# Antibody recognition of a charged surface on CopZ

Binding a charged protein surface means stripping water from its polar groups and repaying that cost with salt bridges, hydrogen bonds and close packing. The copper chaperone CopZ from Halanaerobiales poses this problem at a site where glutamates and lysines surround a few nonpolar side chains.

Target sequence: MEKIKLYLEELSCPDCANKIEQVLNKTEGVKKADVHYTTSKANVEYDPEKIEISGLKKAVAKTGYKVEKTK

Starting antibody Fv: VH: QVQLVQSGAEVKKPGASVKVSCKASGYTFTDYNMHWVRQAPGQGLEWMGRIEPLGGRTKYAPRLQDRVTMTRDTSTSTVYMELSSLRSEDTAVYYCARLQRQPGEEDYWGQGTTVTVSS VL: DVVMTQSPLSLPVTLGQPASISCKSSQSLLDSNGNNYLNWFQQRPGQSPRRLIYEASRLDSGVPDRFSGSGSGTDFTLKISRVEAEDVGVYYCMQNLRTPWTFGQGTRLEIK

This is the structural model for those sequences.
């Protein structure tokens, strides 16, 4: 398992953060995702054998939000 | 457009090392894993391993893990594969490839680098 | 390691006729969601490989629809409904469920 921080474009509402969190947690290879509205960041624990960073970014994009940076 | 350009052909003696480069362009380098696959003359394809460019983390095929090292330079969007203690059976064309496990994106391959190991 | 076994290894085909290639894996390629981690690659003479099929049956972008993939679990088939001259090359199945990723031996398709 690996951990990554996704820096999101500024979230416009708390429900937006919840939607992103739900999408990430339902994505195959993601063990746990916590999205924080006030800082517009997501902490993601994932299985690198199942999903890579481009896949995490595509999952977030389904909600209409963009990942600006990763660490 | 996505492009992977590899370094040129190499001729090596048994026991030496070879380092092949693969320069990526046309996409966000750190978003995608890079894989190395080799093909001995007249033979099939063998997966050697992958590198995650953001953190530099690697996974190697168990048969090669004692001899292979993969690195990257994010400033030049380049990955490297080094194979040490070369043997004649390492004679092959070596490919870098952007391959994905998750759906939705095309694969891209370098042009291949011929490494010949002979005494 | 997951062993991938292809048959036939050599496949001479008349232009315009169908072709069929079998691939068998030593372990199931299904994940818990029912997706098959089986891919088909084409390598034309003198070229790098290119993926044609992912998830056993899904065509990659730009791949002609005369190519189709089927099968599940351990038994998979690539079909070409009408072979064309540009289809000459070697075809590989590959599993990407478990590392190391492994390829079949290849099937050489030729026009007779």
């Amino acid at each position: 398992m690996e951990k990554i921080k996704l820096y999101l474009e500024e979230l416009s509402c708390p429900d937006c953060a919840n939607k992103i969190e739900q999408v990430l947690n339902k994505t195959e290879g993601v063990k746990k995702a916590d999205v924080h509205y006030t800082t517009s960041k997501a902490n993601v624990e994932y299985d690198p054998e199942k999903i890579e960073i481009s896949g995490l970014k595509k999952a977030v994009a389904k909600t209409g939000y963009k990942v600006e940076k990763t660490k | 457009q996505v492009q992977l350009v590899q370094s040129g052909a190499e001729v090596k003696k048994p026991g030496a090392s070879v380092k092949v480069s693969c320069k990526a362009s046309g996409y966000t380098f750190t978003d995608y894993n890079m894989h190395w696959v080799r093909q001995a003359p007249g033979q099939g394809l063998e997966w050697m391993g992958r590198i995650e460019p953001l953190g530099g983390r690697t996974k190697y095929a168990p048969r090669l893990q004692d001899r292979v090292t993969m690195t990257r330079d994010t400033s030049t969007s380049t990955v490297y594969m080094e194979l040490s203690s070369l043997r004649s059976e390492d004679t092959a064309v070596y490919y870098c490839a952007r391959l994905q496990r998750q759906p939705g994106e095309e694969d891209y391959w370098g042009q291949g680098t011929t490494v010949t190991v002979s005494s | 390691d997951v062993v991938m076994t292809q048959s036939p290894l050599s496949l001479p085909v008349t232009l315009g006729q169908p072709a069929s290639i079998s691939c068998k894996s030593s372990q199931s390629l299904l994940d818990s969601n029912g997706n098959n981690y089986l891919n088909w690659f084409q390598q034309r003479p003198g070229q790098s490989p290119r993926r044609l099929i992912y998830e056993a049956s899904r065509l990659d972008s730009g791949v002609p629809d005369r190519f189709s993939g089927s099968g599940s679990g351990t038994d998979f088939t690539l079909k070409i409904s009408r072979v064309e001259a540009e289809d000459v090359g070697v075809y590989y199945c590959m599993q990407n469920l478990r590392t190391p990723w492994t390829f079949g031996q290849g099937t050489r398709l030729e026009i007779k």

Numbering is sequential along each chain. All structures and binding effects described here come from computation, not experiment.

The starting design is the first reference. Its heavy chain spans the target's P48–E52 loop, the following helix and strand residue E2, while its light chain meets target E28 and E49.

## Heavy-chain N33D

The N33D variant is a poorer predicted binder. In the reference, heavy-chain N33 lies against target E52 and hydrogen-bonds to it through the backbone. Aspartate leaves no reliable pose, plausibly because it brings two negative charges together.

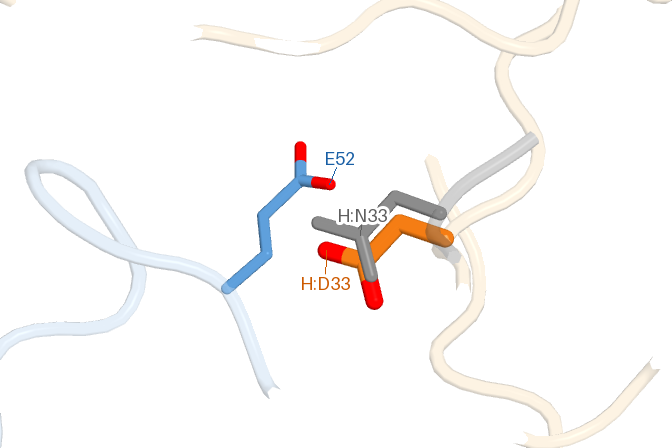
Heavy-chain N33D beside target E52, with the old side chain gray, the new one orange and target residues blue. Dashes in these pictures mark polar contacts in a single prediction; the discussion ignores those that don't recur across predictions.

## Heavy-chain R101Y + G104Y

R101Y + G104Y is predicted to impair binding. In CDR-H3, R101 rests on target E49 and K50 and hydrogen-bonds to their backbone, while heavy-chain G104 grazes target K58. With two tyrosines the placement becomes uncertain; lost hydrogen bonds or added bulk could be responsible.

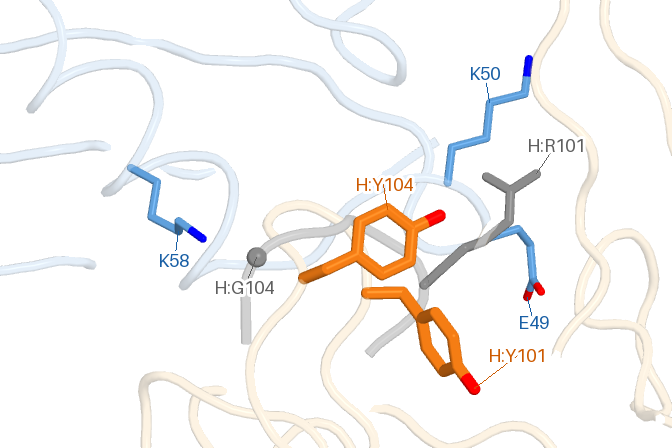
Heavy-chain R101Y + G104Y laid onto the reference pose, with target E49, K50 and K58.

## Heavy-chain Y32I + R101W

Combining Y32I + R101W is computed to be unfavorable. It removes both the CDR-H1 ring lying against target S54 and the arginine that holds the target loop. No dependable pose emerges, and the two effects cannot be separated.

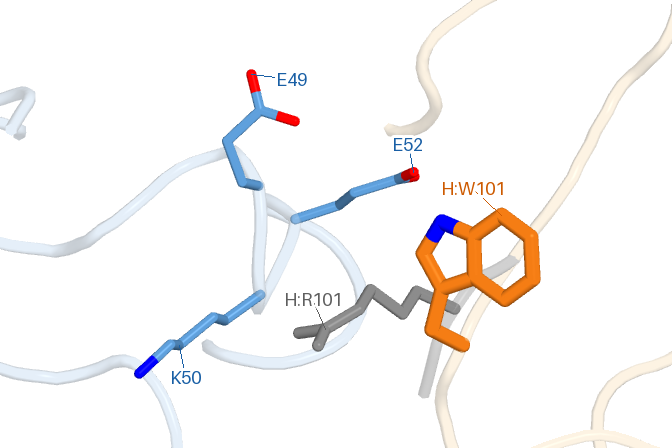
Heavy-chain R101W with target E49, K50 and E52.

## Heavy-chain L99Q + R101T

L99Q + R101T leaves predicted binding about the same, but the antibody sits differently. Heavy-chain L99 only brushes target E52, whereas its glutamine replacement hydrogen-bonds to target T38 and contacts T39. Heavy-chain T101 gives up the loop contacts and skims target H36. This tie says little about threonine in the original pose, and the reference stays.

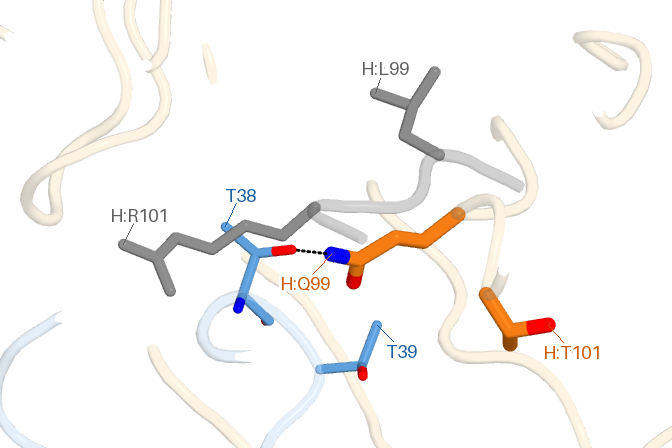
Heavy-chain L99Q + R101T near target T38 and T39, with the old binder laid onto the new pose.

## Heavy-chain L54I + R101L

L54I + R101L gives a poorer predicted binder, with no well-defined pose. Isoleucine reshapes the CDR-H2 side chain that meets target I53, and leucine lacks the hydrogen-bond donors of the arginine side chain. Either change may contribute.

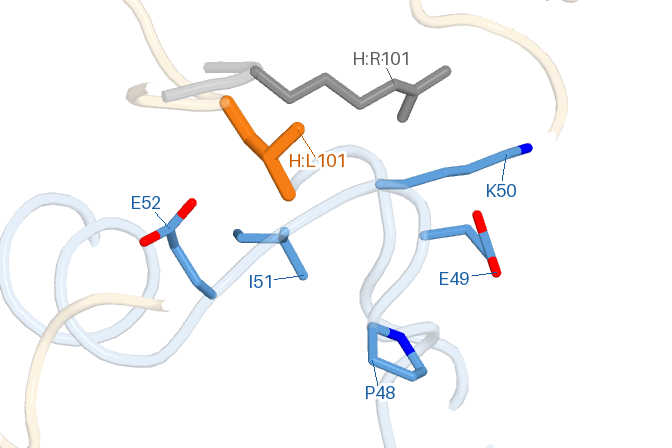
Heavy-chain R101L beside target residues P48 to E52.

## Heavy-chain K59R + Q102Y

K59R + Q102Y is computed to be roughly neutral. The arginine turns a marginal contact with target E49 into a salt bridge. Heavy-chain Q102 touches target E52 and G55 and hydrogen-bonds to S54; tyrosine instead lies against target T27, I51, G55 and K58. Light-chain Y37 loses its hydrogen bond to target E28. Gains and losses appear to cancel, and neither substitution is kept.

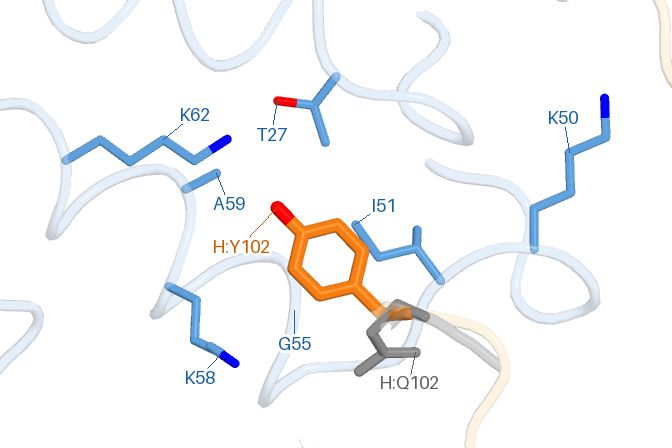
Heavy-chain Q102Y among target residues including T27, I51, G55 and K58.

## Heavy-chain P103F + G104E

Predicted binding is essentially unchanged by P103F + G104E. Phenylalanine trades a backbone hydrogen bond to target K58 for packing against G55 and K58, while glutamate, like glycine, scarcely reaches that lysine. Neighboring contacts shift both ways: heavy-chain K59, for example, gains a salt bridge to target E49 as heavy-chain R101 loses its bond to that residue's backbone. The starting design remains the reference.

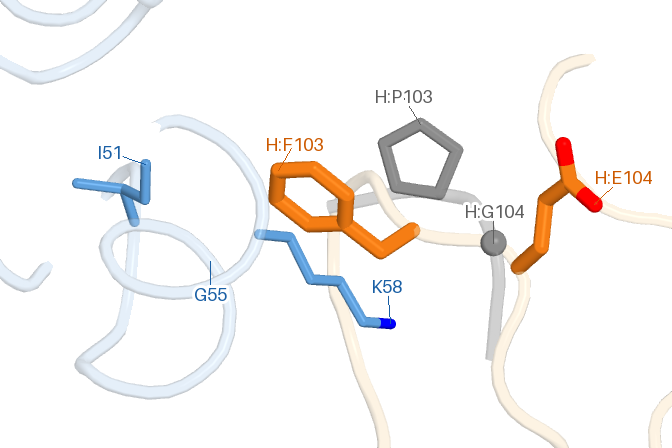
Heavy-chain P103F + G104E with target I51, G55 and K58.

## Heavy-chain L99F + light-chain N33T

This pairing of L99F + N33T is predicted to impair binding. It enlarges a heavy-chain residue near target E52 and replaces the light-chain asparagine that hydrogen-bonds to target E28. Crowding or a lost bond could explain the result, but the modelled complex is too uncertain to tell.

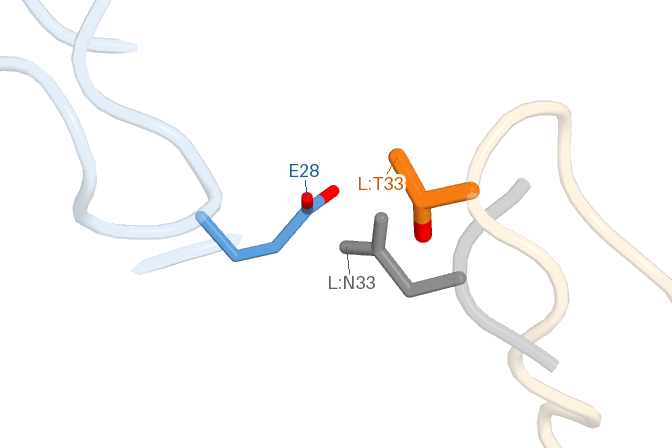
Light-chain N33T beside target E28.

## Heavy-chain G55F

The G55F variant is a better predicted binder. The CDR-H2 glycine makes no lasting target contact, whereas phenylalanine reaches strand residues I4 and K71 of the target. Heavy-chain R57 also gains a hydrogen bond to target Y46, although light-chain Y37 loses its bond to target E28. The benefit belongs to this single substitution and probably comes from burying nonpolar surface, which both isoleucine and the hydrocarbon stem of lysine offer. This variant becomes the reference.

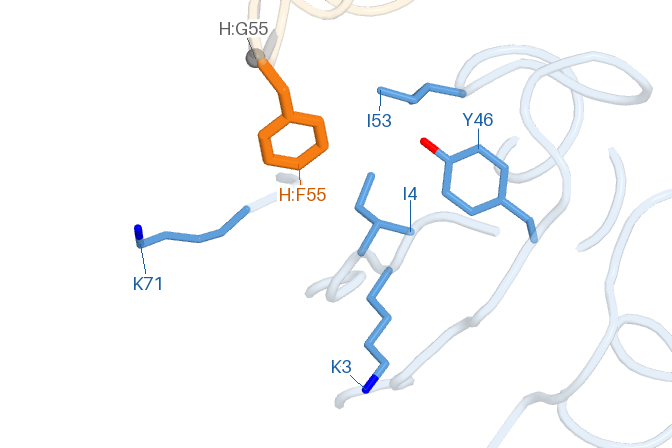
Heavy-chain G55F with target K3, I4, Y46, I53 and K71.

## Heavy-chain E52I + Q102E

Adding E52I + Q102E is predicted to improve binding. Heavy-chain E52 hydrogen-bonds to target Y46 and touches I53; isoleucine instead rests on target P48. At heavy-chain position 102, a hydrogen bond to target S54 and packing on G55 give way to a bond with the G55 backbone. Heavy-chain D31 now packs against target S54, and heavy-chain F55 shifts from target K71 to E2, while heavy-chain R57 loses its bond to target Y46.

A nonpolar side chain suits a proline ring, and a carboxylate suits the free backbone amides at the start of a helix, so either substitution could be helping. Both are carried forward.

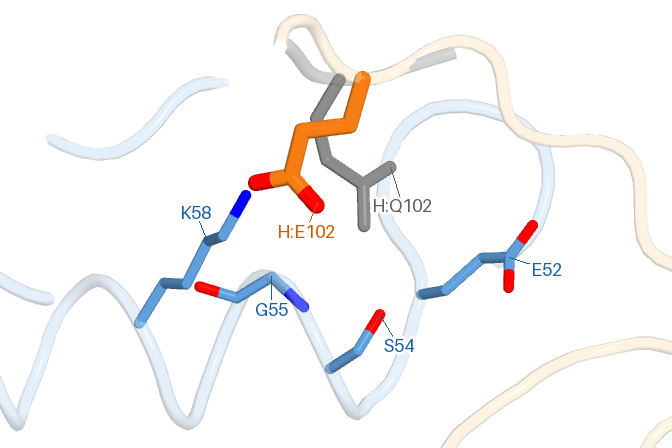
Heavy-chain Q102E with target E52, S54, G55 and K58.

## Heavy-chain D31I + R50K

D31I + R50K is computed to be strongly unfavorable. In the reference, heavy-chain D31 forms a salt bridge with target K57 and a backbone hydrogen bond with S54, while heavy-chain R50 pairs with target E49. The variant cannot be placed reliably. Isoleucine removes one charge and lysine shortens the reach of the other, so both ion pairs may suffer.

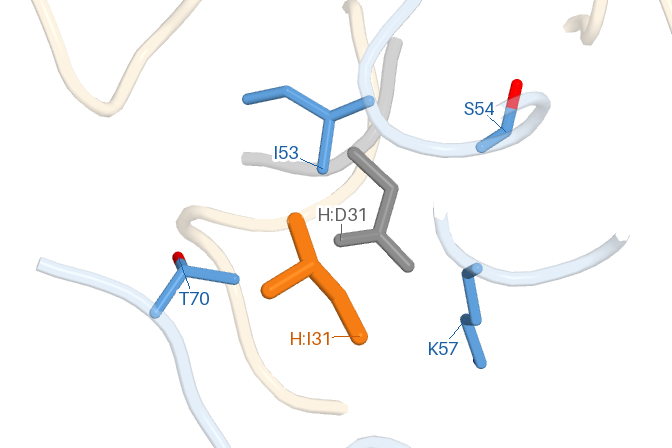
Heavy-chain D31I with target I53, S54, K57 and T70.

## Heavy-chain F55D + R57H

F55D + R57H makes a far poorer predicted binder, without a trustworthy pose. Aspartate puts negative charge where the ring covers target E2 and I4, and the mostly neutral histidine replaces the arginine paired with target E2. Together they probably exchange packing and attraction for repulsion.

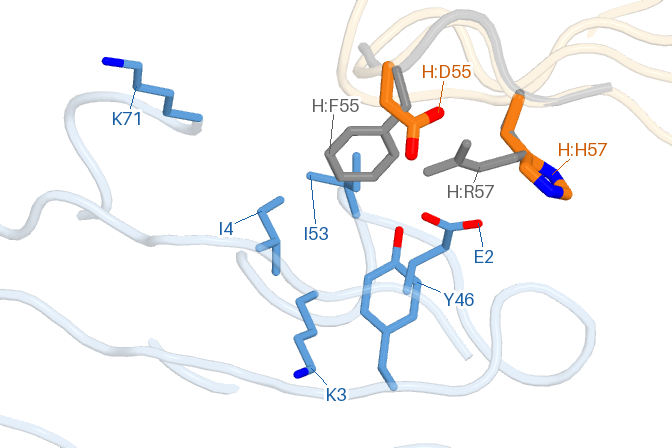
Heavy-chain F55D + R57H laid onto the reference pose, near target E2, I4 and Y46.

## Heavy-chain Y32F + Q100T

Y32F + Q100T is predicted to improve binding greatly. Phenylalanine keeps the tyrosine's contact with target S54. Heavy-chain Q100 lies against target E52 and hydrogen-bonds to S54, whereas the shorter threonine bonds to E52. Heavy-chain E102 now both packs against and hydrogen-bonds to target S54, and heavy-chain F55 gains contact with target Y46.

Threonine may free the serine for the nearby glutamate, though these modest shifts do not fully explain so large a gain, and neither substitution is tested alone. Both enter the reference.

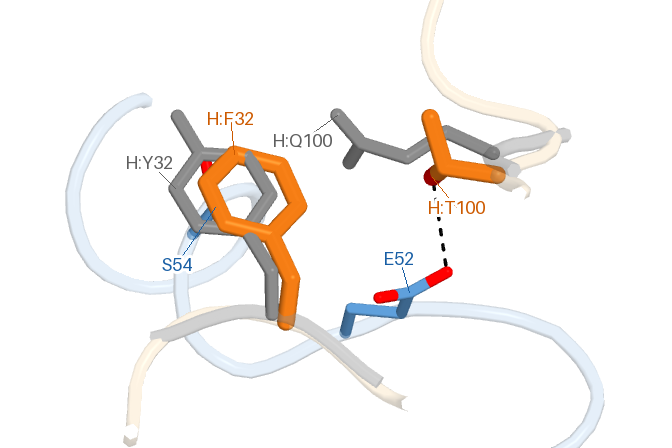
Heavy-chain Y32F + Q100T with target E52 and S54.

## Heavy-chain R101E + E102T

With R101E + E102T, the antibody is a much poorer predicted binder and has no clear pose. The first substitution replaces an arginine bonded to the backbone of target E49 with a charge that this acidic loop may repel. The second removes the glutamate engaging target S54 and G55, which threonine may be too short to reach.

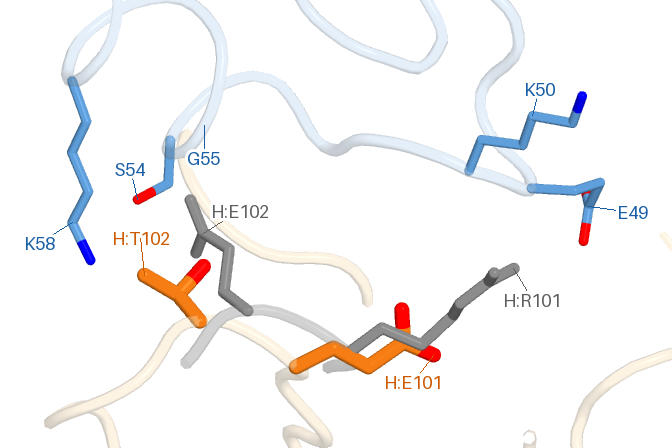
Heavy-chain R101E + E102T laid onto the reference pose, with target E49, K50, S54, G55 and K58.

## Heavy-chain R101H

R101H alone is computed to be unfavorable. Histidine hydrogen-bonds to the backbone of target K50 instead of E49 and packs against K50. Heavy-chain D31, N33 and I52 gain contacts, while heavy-chain F55 loses target Y46. The contacts do not clearly explain the decline; reduced positive charge beside an acidic loop is one possibility. Arginine is retained.

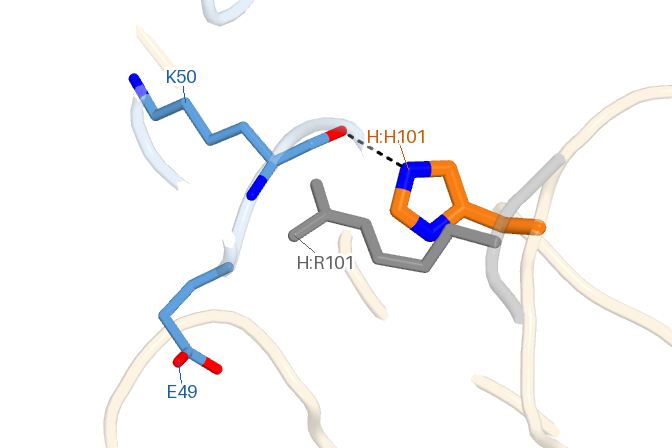
Heavy-chain R101H with target E49 and K50.

## What the predictions favor at this site

The best design carries heavy-chain Y32F + E52I + G55F + Q100T + Q102E. It is a far better predicted binder than the start, and its interface is modelled with confidence.

Final sequence: VH: QVQLVQSGAEVKKPGASVKVSCKASGYTFTDFNMHWVRQAPGQGLEWMGRIIPLFGRTKYAPRLQDRVTMTRDTSTSTVYMELSSLRSEDTAVYYCARLTREPGEEDYWGQGTTVTVSS VL: DVVMTQSPLSLPVTLGQPASISCKSSQSLLDSNGNNYLNWFQQRPGQSPRRLIYEASRLDSGVPDRFSGSGSGTDFTLKISRVEAEDVGVYYCMQNLRTPWTFGQGTRLEIK

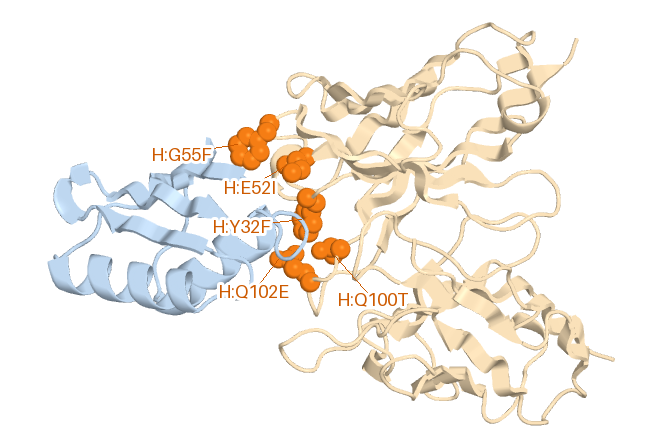
The final complex, with the target pale blue, the binder pale orange and side chains that differ from the start as orange spheres.

The predictions favor an interface dominated by the heavy chain and ringed by matched charges: heavy-chain D31, R50, R57 and E105 pair with target K57, E49, E2 and K58, respectively. They also favor nonpolar side chains in CDR-H2, with heavy-chain I52 on target P48, heavy-chain L54 on target I4, I53 and K71, and, best supported, an aromatic ring at heavy-chain 55 over target E2, I4 and Y46.

Where the target's loop enters the helix, the preferred arrangement combines a ring at heavy-chain 32 against target S54, neutral hydrogen-bonding residues at heavy-chain 33 and 100 for target E52, and glutamate at heavy-chain 102 for target S54 and G55. Arginine remains the choice at heavy-chain 101 in this pose, and light-chain N33 supplies a hydrogen bond to target E28.

The computed results argue against acids at heavy-chain 33, 55 or 101, which face target glutamates, and against disturbing the salt bridges, although much of that evidence comes from paired substitutions. Variants with extra aromatic bulk in CDR-H3 bring no predicted gain, even when they make new contacts.